The binder covered a largely helical surface of its target, a MarR family transcriptional regulator from Bacillota. The surface combined an exposed patch of nonpolar and aromatic side chains with a polar, mostly basic region beside it.

Target sequence: MDINKEIKETEQLFLELFPLYYHKFGAIFREDDGLPMRCTKNQKRAILLIAKGNDVTSSELGRCLDMRKGSLTSLLDSLEEMGLVRRRPDDHDRRRTLLYLTADGKDYFAKMMKRHENMFTEIISTLSPEDIKRIRHGLRDVVDGLKKI

Starting binder sequence: SEEEREFQSLINRLRKAADKVKNPKLKKFAHDTVDFFEFEFAEDPSQSDLEVLRSYAERMEKASGEDDEEGVNEVARAMIIYTLFHIFGNQL

Backbone model:
Amino acid sequence: MDINKEIKETEQLFLELFPLYYHKFGAIFREDDGLPMRCTKNQKRAILLIAKGNDVTSSELGRCLDMRKGSLTSLLDSLEEMGLVRRRPDDHDRRRTLLYLTADGKDYFAKMMKRHENMFTEIISTLSPEDIKRIRHGLRDVVDGLKKI
Amino acid sequence: SEEEREFQSLINRLRKAADKVKNPKLKKFAHDTVDFFEFEFAEDPSQSDLEVLRSYAERMEKASGEDDEEGVNEVARAMIIYTLFHIFGNQL
Repeated sequence: MDINKEIKETEQLFLELFPLYYHKFGAIFREDDGLPMRCTKNQKRAILLIAKGNDVTSSELGRCLDMRKGSLTSLLDSLEEMGLVRRRPDDHDRRRTLLYLTADGKDYFAKMMKRHENMFTEIISTLSPEDIKRIRHGLRDVVDGLKKI
Repeated sequence: SEEEREFQSLINRLRKAADKVKNPKLKKFAHDTVDFFEFEFAEDPSQSDLEVLRSYAERMEKASGEDDEEGVNEVARAMIIYTLFHIFGNQL
């Protein structure tokens, strides 16, 4: 076995996986069918990050989204105007702006998650049961292998 | 915006270059890579993103025009790696 060839091929497969996933499953992120309103990709990512994070600041969100300050401000202004996000100064550090989802923002997030589940099922079901099992087993091996690192 | 227009023009150049790739598997990989990059950067491309994308477009055009499969693969890999740094480089 040429271990260097195995490592190179493994890296290539990892690099192939991400674009292929977005190609096959990208409609989940691009389309808004079944959601209460239209949101851009970055608006959806902001909602997800705020929903999953603890005491998320605007600067942290901007870093995670790789957005310039002006573009981030416009994003947050839009999300507030839509009633999905609120900004509040941190009482303990005025330089920090804390972000949280409103009730409507939490509802949007829940519907995004449900839509993801439904679309994933719809897409994967185009494969035979045998192919689904092969994919599941392959993914299990990748996950278990990466856990050893 | 002017940045968004240039971004789309460069993406279109990359797609045309990918269309010239003869190997069907590599052609698909190149197209999937361009789609992945576009998905991540189209909403608000920076000048730094545009500089990098200009380089990728020039390199892909050269490699595909010369039927240089390794060159095509190297550009696609670079684009994926740049995109992954964008996605994962700053975590909460």

The nonpolar patch comprised target residues L15, F18, P19 and Y22, bordered by E11, Q12, E16 and H23, while the polar region included T40, K41, N42, R45 and R68. The binder faced them with its second and fourth helices and the loop following helix 2. All structures were computed, and every effect on binding described here is a prediction drawn from those models, with no measurement behind it. Each mutant was built on the best design so far, termed the working design, and compared with it.

The first mutant, F29A/F36H, was predicted to weaken binding. Both positions lay on binder helix 2, where F29 had rested against target E16 and F36 against target F18, P19 and Y22. Alanine removes a ring and histidine substitutes a smaller, more polar one, so a loss of nonpolar surface was a plausible cause. The mutant could not be placed reliably on the target, leaving its contacts unknown, and it was set aside.

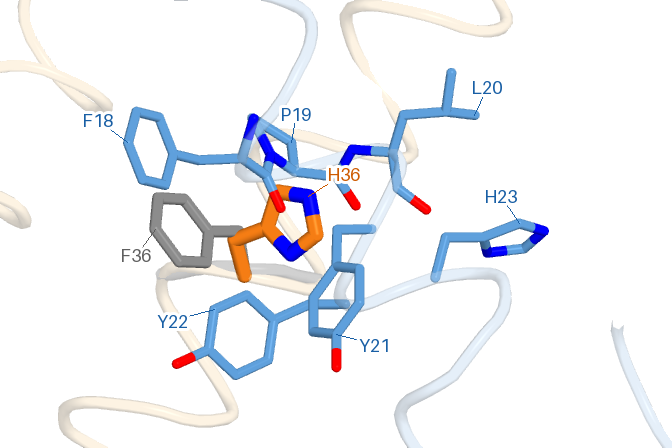
F36H, overlaid on the earlier design's pose, beside target F18, P19, Y22 and H23, with the old side chain in gray, the new one in orange and target residues in blue. Throughout, dashed lines are the polar contacts of just the one model drawn; a bond that most other predictions lack is treated as absent in the text.

N90Y, near the end of binder helix 4, left computed binding about the same. The asparagine had only grazed target R63 and C64, whereas the larger tyrosine lay against both and reached D66. This added contact at the edge of the interface brought no evident benefit, and N90 was retained.

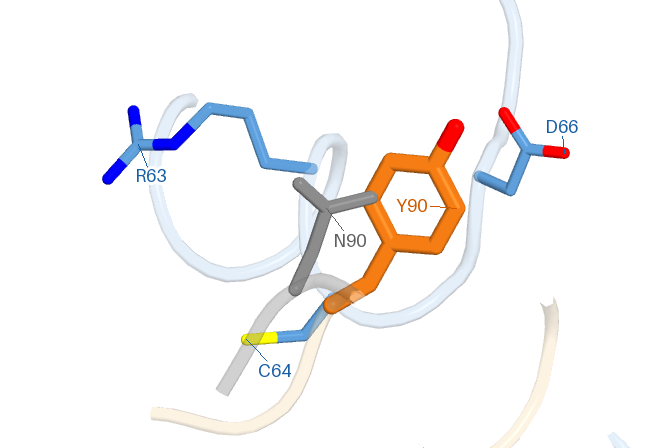
N90Y with target R63, C64 and D66.

L92I, at the binder's C-terminus, was predicted to be harmless but no improvement. The leucine had made no persistent contact in the starting model, while the isoleucine settled against target L49, V56 and C64. Those residues suit an aliphatic side chain, but a chain end is often mobile and may gain little from them. The working design kept its leucine.

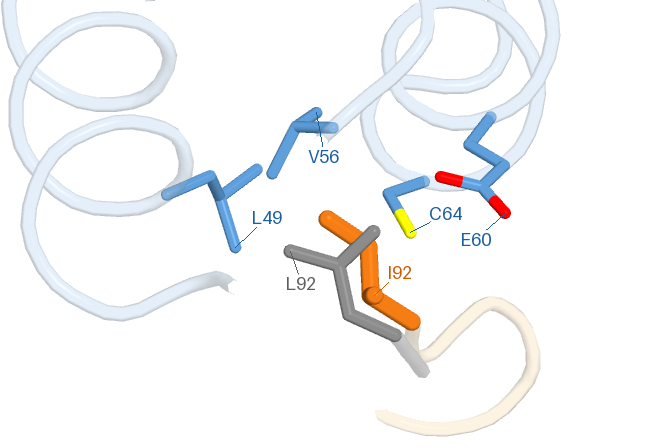
L92I with target L49, V56, E60 and C64.

With H86F, computed binding went down. H86, on binder helix 4, had lain against target D66 and formed a hydrogen bond with it. Phenylalanine keeps a ring but cannot make that bond, and would offer only a nonpolar surface to an acidic residue. This explanation remained an inference, since the mutant gave no dependable model of the complex. The histidine stayed.

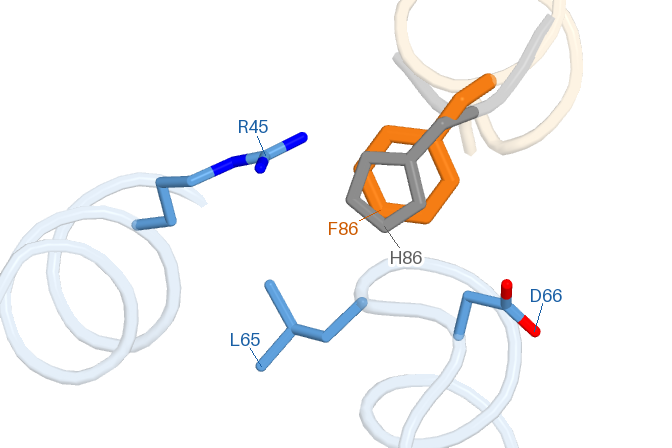
H86F with target R45, L65 and D66.

The pair K28Q/A76V was favored by the calculation. K28, on binder helix 2, had placed its positive charge near that of target K24, whereas the neutral glutamine merely brushed target H23. Position 76, on helix 4, made no lasting contact with the target as either alanine or valine. Relief of charge repulsion was the more visible explanation, although an effect of valine within the binder could not be excluded. Both mutations entered the working design.

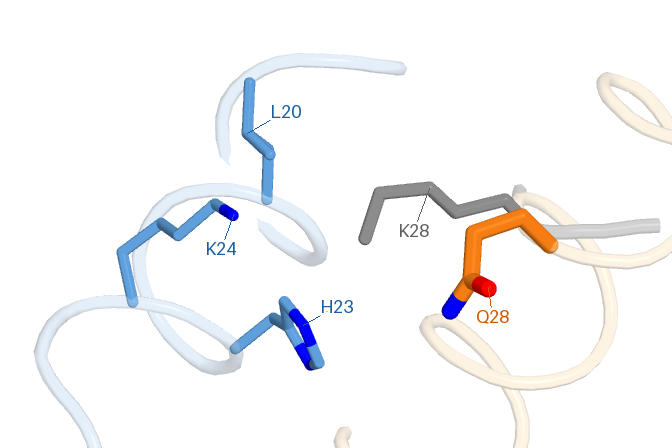
K28Q with target L20, H23 and K24.

I80V, on binder helix 4, was predicted to strengthen binding. Valine, one carbon shorter than isoleucine, touched the same target residues, L15 and P19. Nearby, binder F29 gained contact with target L15, and binder R77 with target Q12. The smaller side chain may have let the two helices seat more closely while keeping the patch covered with nonpolar surface. The mutation was carried forward with K28Q and A76V.

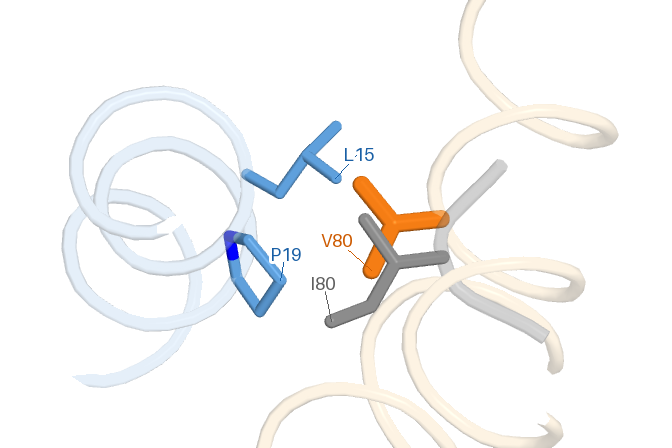
I80V with target L15 and P19.

The predicted effect of E43D was negative. From the loop after binder helix 2, E43 had lain against target T40 and N42, forming hydrogen bonds with T40 and the backbone of N42. Aspartate lost these bonds and made only glancing contact with target K41 and N42. Because the charge was unchanged, the result suggested that the carboxylate needed the extra methylene of glutamate to reach its partners. E43 was kept.

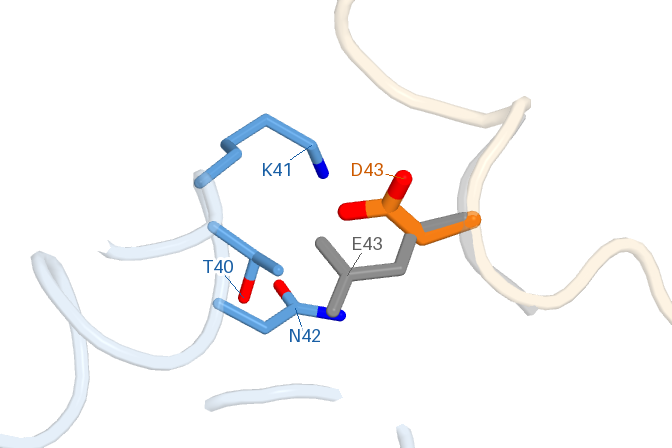
E43D with target T40, K41 and N42.

Computed binding fell sharply with E3F/F29E. On binder helix 1, position 3 went from having no regular contact to skimming target R68. On helix 2, F29 had covered target L15 and E16, and its replacement put a negative charge beside that of E16. Binder T33 also lost contact with target P19, and binder N73 and R77 lost interactions with target Q12. Exchanging a well-seated ring for a repelled carboxylate seemed the likelier cause, though it was not tested alone. Neither mutation was adopted.

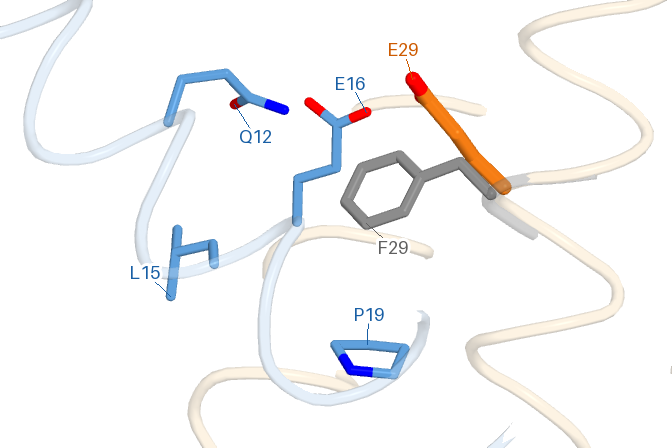
F29E with target Q12, L15, E16 and P19.

E40D/I81F was strongly disfavored by the calculation. E40, on binder helix 2, had combined a backbone hydrogen bond involving target K41 with a salt bridge to target R45. The shorter aspartate kept the hydrogen bond but paired its charge with K41 instead. On helix 4, phenylalanine preserved the contact of I81 with target L15 and extended to E11. Binder E43 gained a hydrogen bond to target N42, while binder R77 lay less closely against Q12. Losing the bridge to R45 or crowding near L15 might have contributed, but the contacts did not clearly explain so large a decline. The pair was discarded.

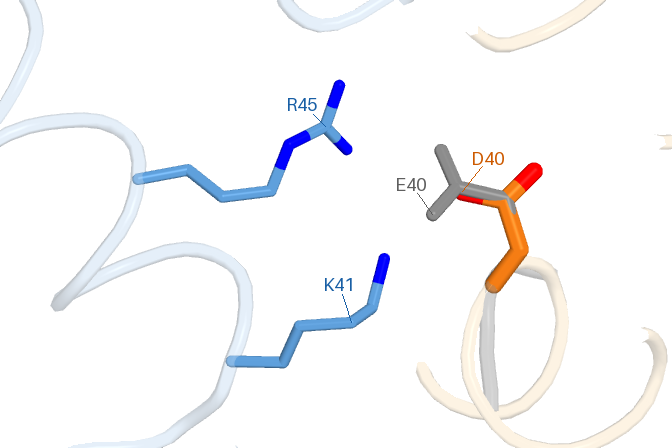
E40D with target K41 and R45.

E43D/L92F was predicted to be harmful. As before, aspartate at binder position 43 gave up the hydrogen bonds to target T40 and N42. The terminal L92, which in the current working design lay against target L49, V56, E60 and C64, became a phenylalanine with no consistent partner. Since E43D alone had produced a broadly similar decline, there was no need to assign a further cost to L92F. The working design was unchanged.

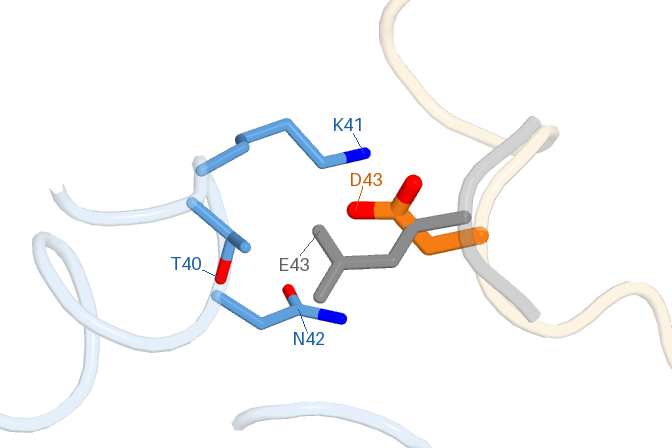
E43D, from the double mutant, with target T40, K41 and N42.

For F36N/E40W, both on binder helix 2, the predicted effect was strongly negative. Of the target residues F18, P19 and Y22 covered by F36, asparagine reached only P19. Tryptophan at position 40 lay against target Y22, K41 and R45 and kept the backbone hydrogen bond, but could not form the salt bridge. Along the same helix, D32 lost its hydrogen bond to target H23, and T33 and D35 lost contact with target P19 and Y22, respectively, although binder F29 now touched P19. Putting a polar group on the nonpolar patch and a bulky ring among basic residues probably mismatched both sites. The mutant was dropped.

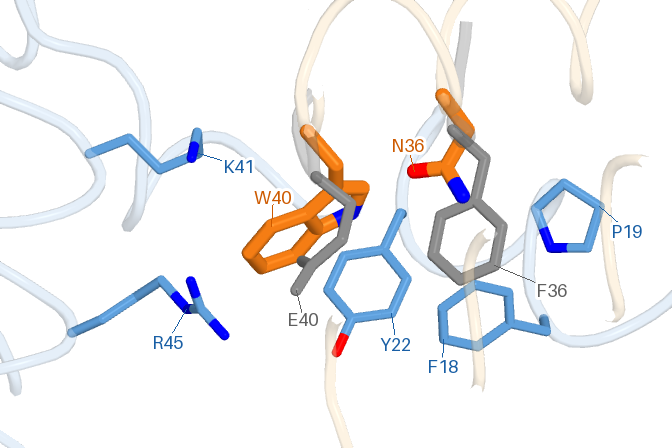
F36N and E40W with target F18, P19, Y22, K41 and R45.

T33D/F36H was predicted to weaken binding greatly. These residues sat a turn apart on binder helix 2, with T33 against target P19 and F36 over target F18, P19 and Y22. No trustworthy pose emerged, but burying a carboxylate and a polar ring against this patch would be expected to cost hydration with little in return. F36H had now appeared in two disfavored mutants, though never by itself. Both original residues remained.

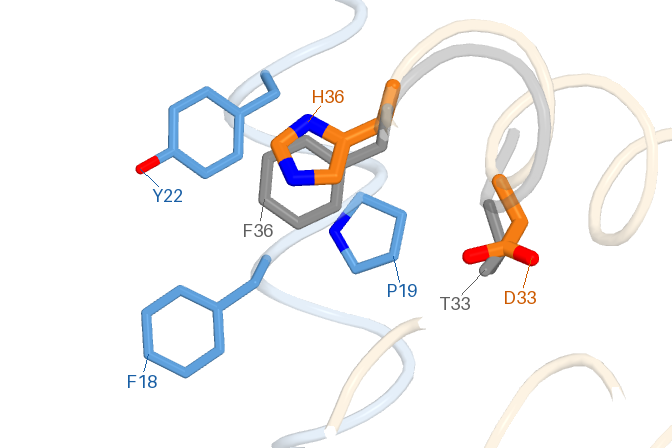
T33D and F36H with target F18, P19 and Y22.

R77E/L92V sent computed binding steeply down. R77, on binder helix 4, had formed a salt bridge with target E11 and a hydrogen bond with Q12, and had lain across L15. Glutamate preserved only the contact with L15. The terminal valine lost the contacts made by L92, and binder T33 and E43 also lost some of their hold on the target. Charge reversal near the acidic E11 was the more probable cause, given that L92I had been neutral and L92F had added no obvious penalty, but the two mutations were not separated. Neither was retained.

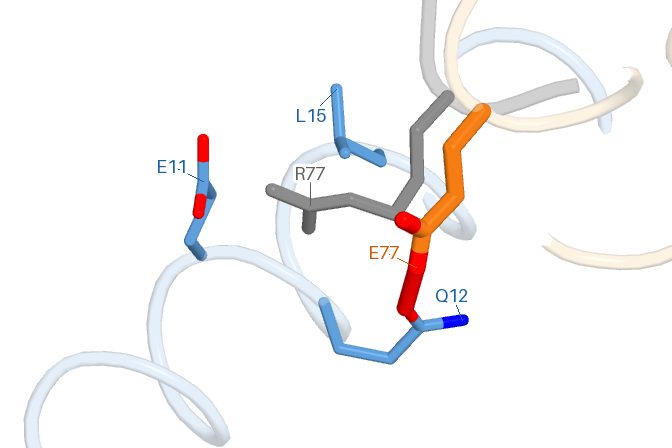
R77E with target E11, Q12 and L15.

With D32N/F39Y, on binder helix 2, computed binding went up. Asparagine stayed against target P19 and H23, although the hydrogen bond from D32 to H23 was no longer seen. Tyrosine occupied the same site as F39, among target Y22, F29, R30 and K41. The contacts therefore did not explain the gain. Removing a charge beside P19 may have helped, as may adding a hydroxyl near basic side chains. The two mutations joined the working design together.

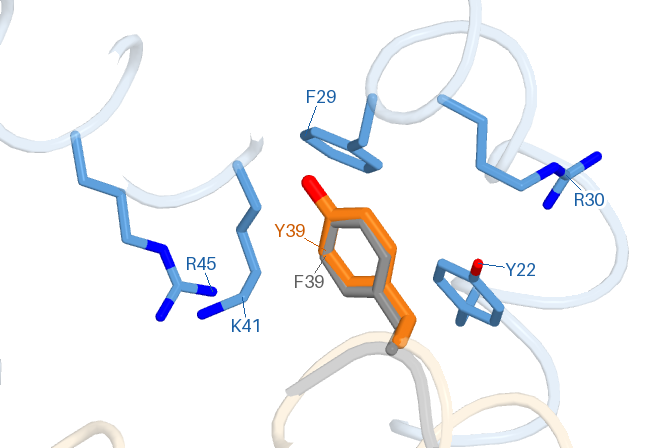
F39Y with target Y22, F29, R30, K41 and R45.

K25R/Y39K was predicted to be very harmful. Binder K25, on helix 2, had stayed clear of the target, and arginine there formed salt bridges with target E9 and E16. Lysine at position 39 still touched target Y22 and R30, but lost target F29 and K41 and brought its positive charge close to that of R30. In the adjoining binder loop, E43 lost interactions with target T40 and N42, and D44 lost its salt bridge to target R68. The new bridges apparently could not offset the loss of the ring and the disturbance of the loop, and the pair was not kept.

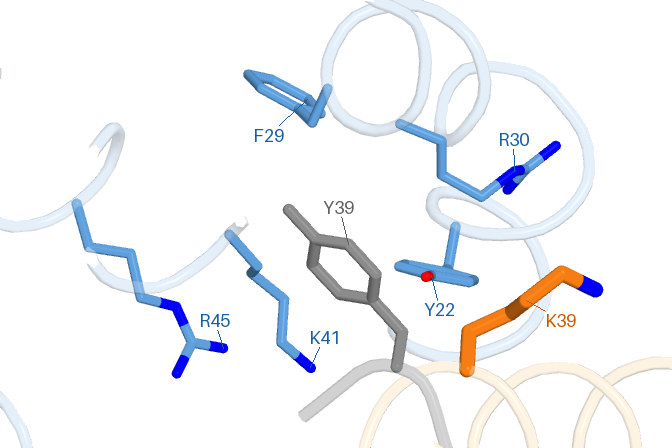
Y39K with target Y22, F29, R30, K41 and R45.

The calculation heavily disfavored F29Q/L84R. Binder F29 had covered target L15 and E16, and L84, on helix 4, had rested on target F18. The mutant could not be positioned with any certainty. Both mutations placed polar groups over the nonpolar patch, one of them charged, which offered a reasonable explanation without showing which mattered more. The working design kept F29 and L84.

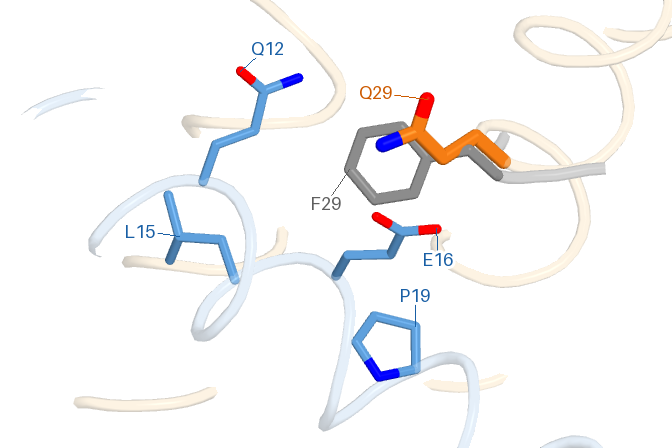
F29Q with target Q12, L15, E16 and P19.

E51K/E70K had essentially no predicted effect. Neither position, on binder helices 3 and 4 respectively, engaged the target before or after mutation, and the only addition was a hydrogen bond between binder E43 and target N42. These charge reversals were presumably tolerated because they lay outside the interface. Offering no advantage, they were left out.

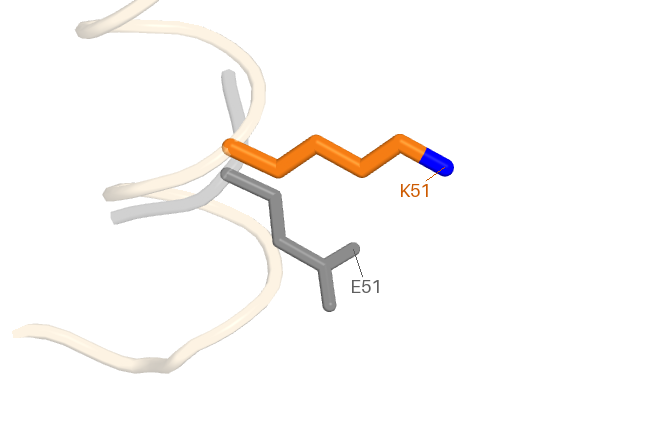
E51K, with no target residue near enough to be drawn.

D44L/R77Y was predicted to weaken binding severely. In the binder loop, D44 had made a salt bridge with target R68 and a hydrogen bond with S71, whereas leucine only skirted target M67 and S71. Tyrosine at position 77 lay against target Q12 and L15 but lacked the arginine's salt bridge to E11 and hydrogen bond to Q12. Binder Y39 lost contact with target F29, and binder E43 shifted from target T40 and N42 toward K41. Nonpolar contact seemed a poor substitute for charge pairing at these separate sites, and the mutant was set aside.

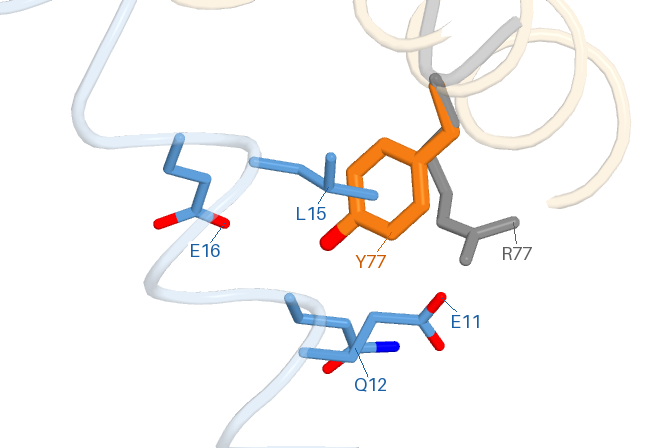
R77Y with target E11, Q12, L15 and E16.

The best design overall thus carried K28Q/D32N/F39Y/A76V/I80V. Its predicted binding was far better than that of the starting design, and its interface was modeled with confidence.

Final binder sequence: SEEEREFQSLINRLRKAADKVKNPKLKQFAHNTVDFFEYEFAEDPSQSDLEVLRSYAERMEKASGEDDEEGVNEVVRAMVIYTLFHIFGNQL

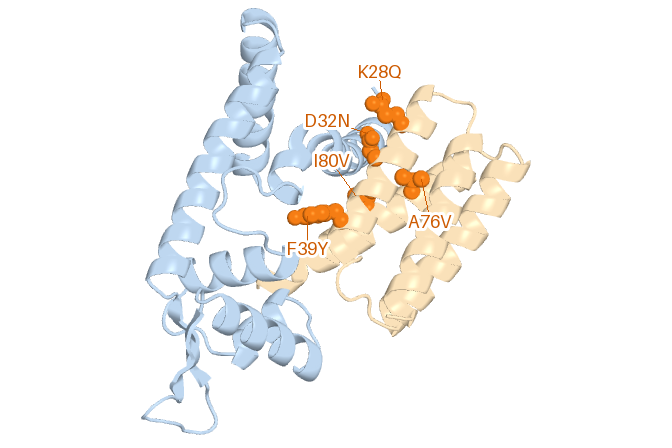
The final complex, with the target in pale blue, the binder in pale orange and the side chains that differ from the start as orange spheres.

Taken together, the predictions favored a binder that covered target L15, F18, P19 and Y22 with closely fitted, largely nonpolar side chains. These were phenylalanines at binder positions 29, 36 and 88, threonine at 33, and aliphatic residues at 80, 81 and 84, with valine preferred to isoleucine at 80. Position 39 suited an aromatic ring between target Y22, F29, R30 and K41, and neutral amides at 28 and 32 each belonged to a favored pair.

Around this core, the predictions favored polar side chains of matching charge and reach: binder E40 for target R45, E43 for T40 and N42, D44 for R68 and S71, R77 for E11 and Q12, and H86 beside D66. Single mutants supported the assignments at 43, 80 and 86, while the others rested on paired mutations or modeled contacts. The changes to avoid, on this evidence, were new polar or charged groups on the nonpolar patch, like charges near target E11, E16, K24 or R30, and shortening or removing the side chains that made the surrounding salt bridges and hydrogen bonds. Extra contact at the binder's C-terminal end brought no predicted gain.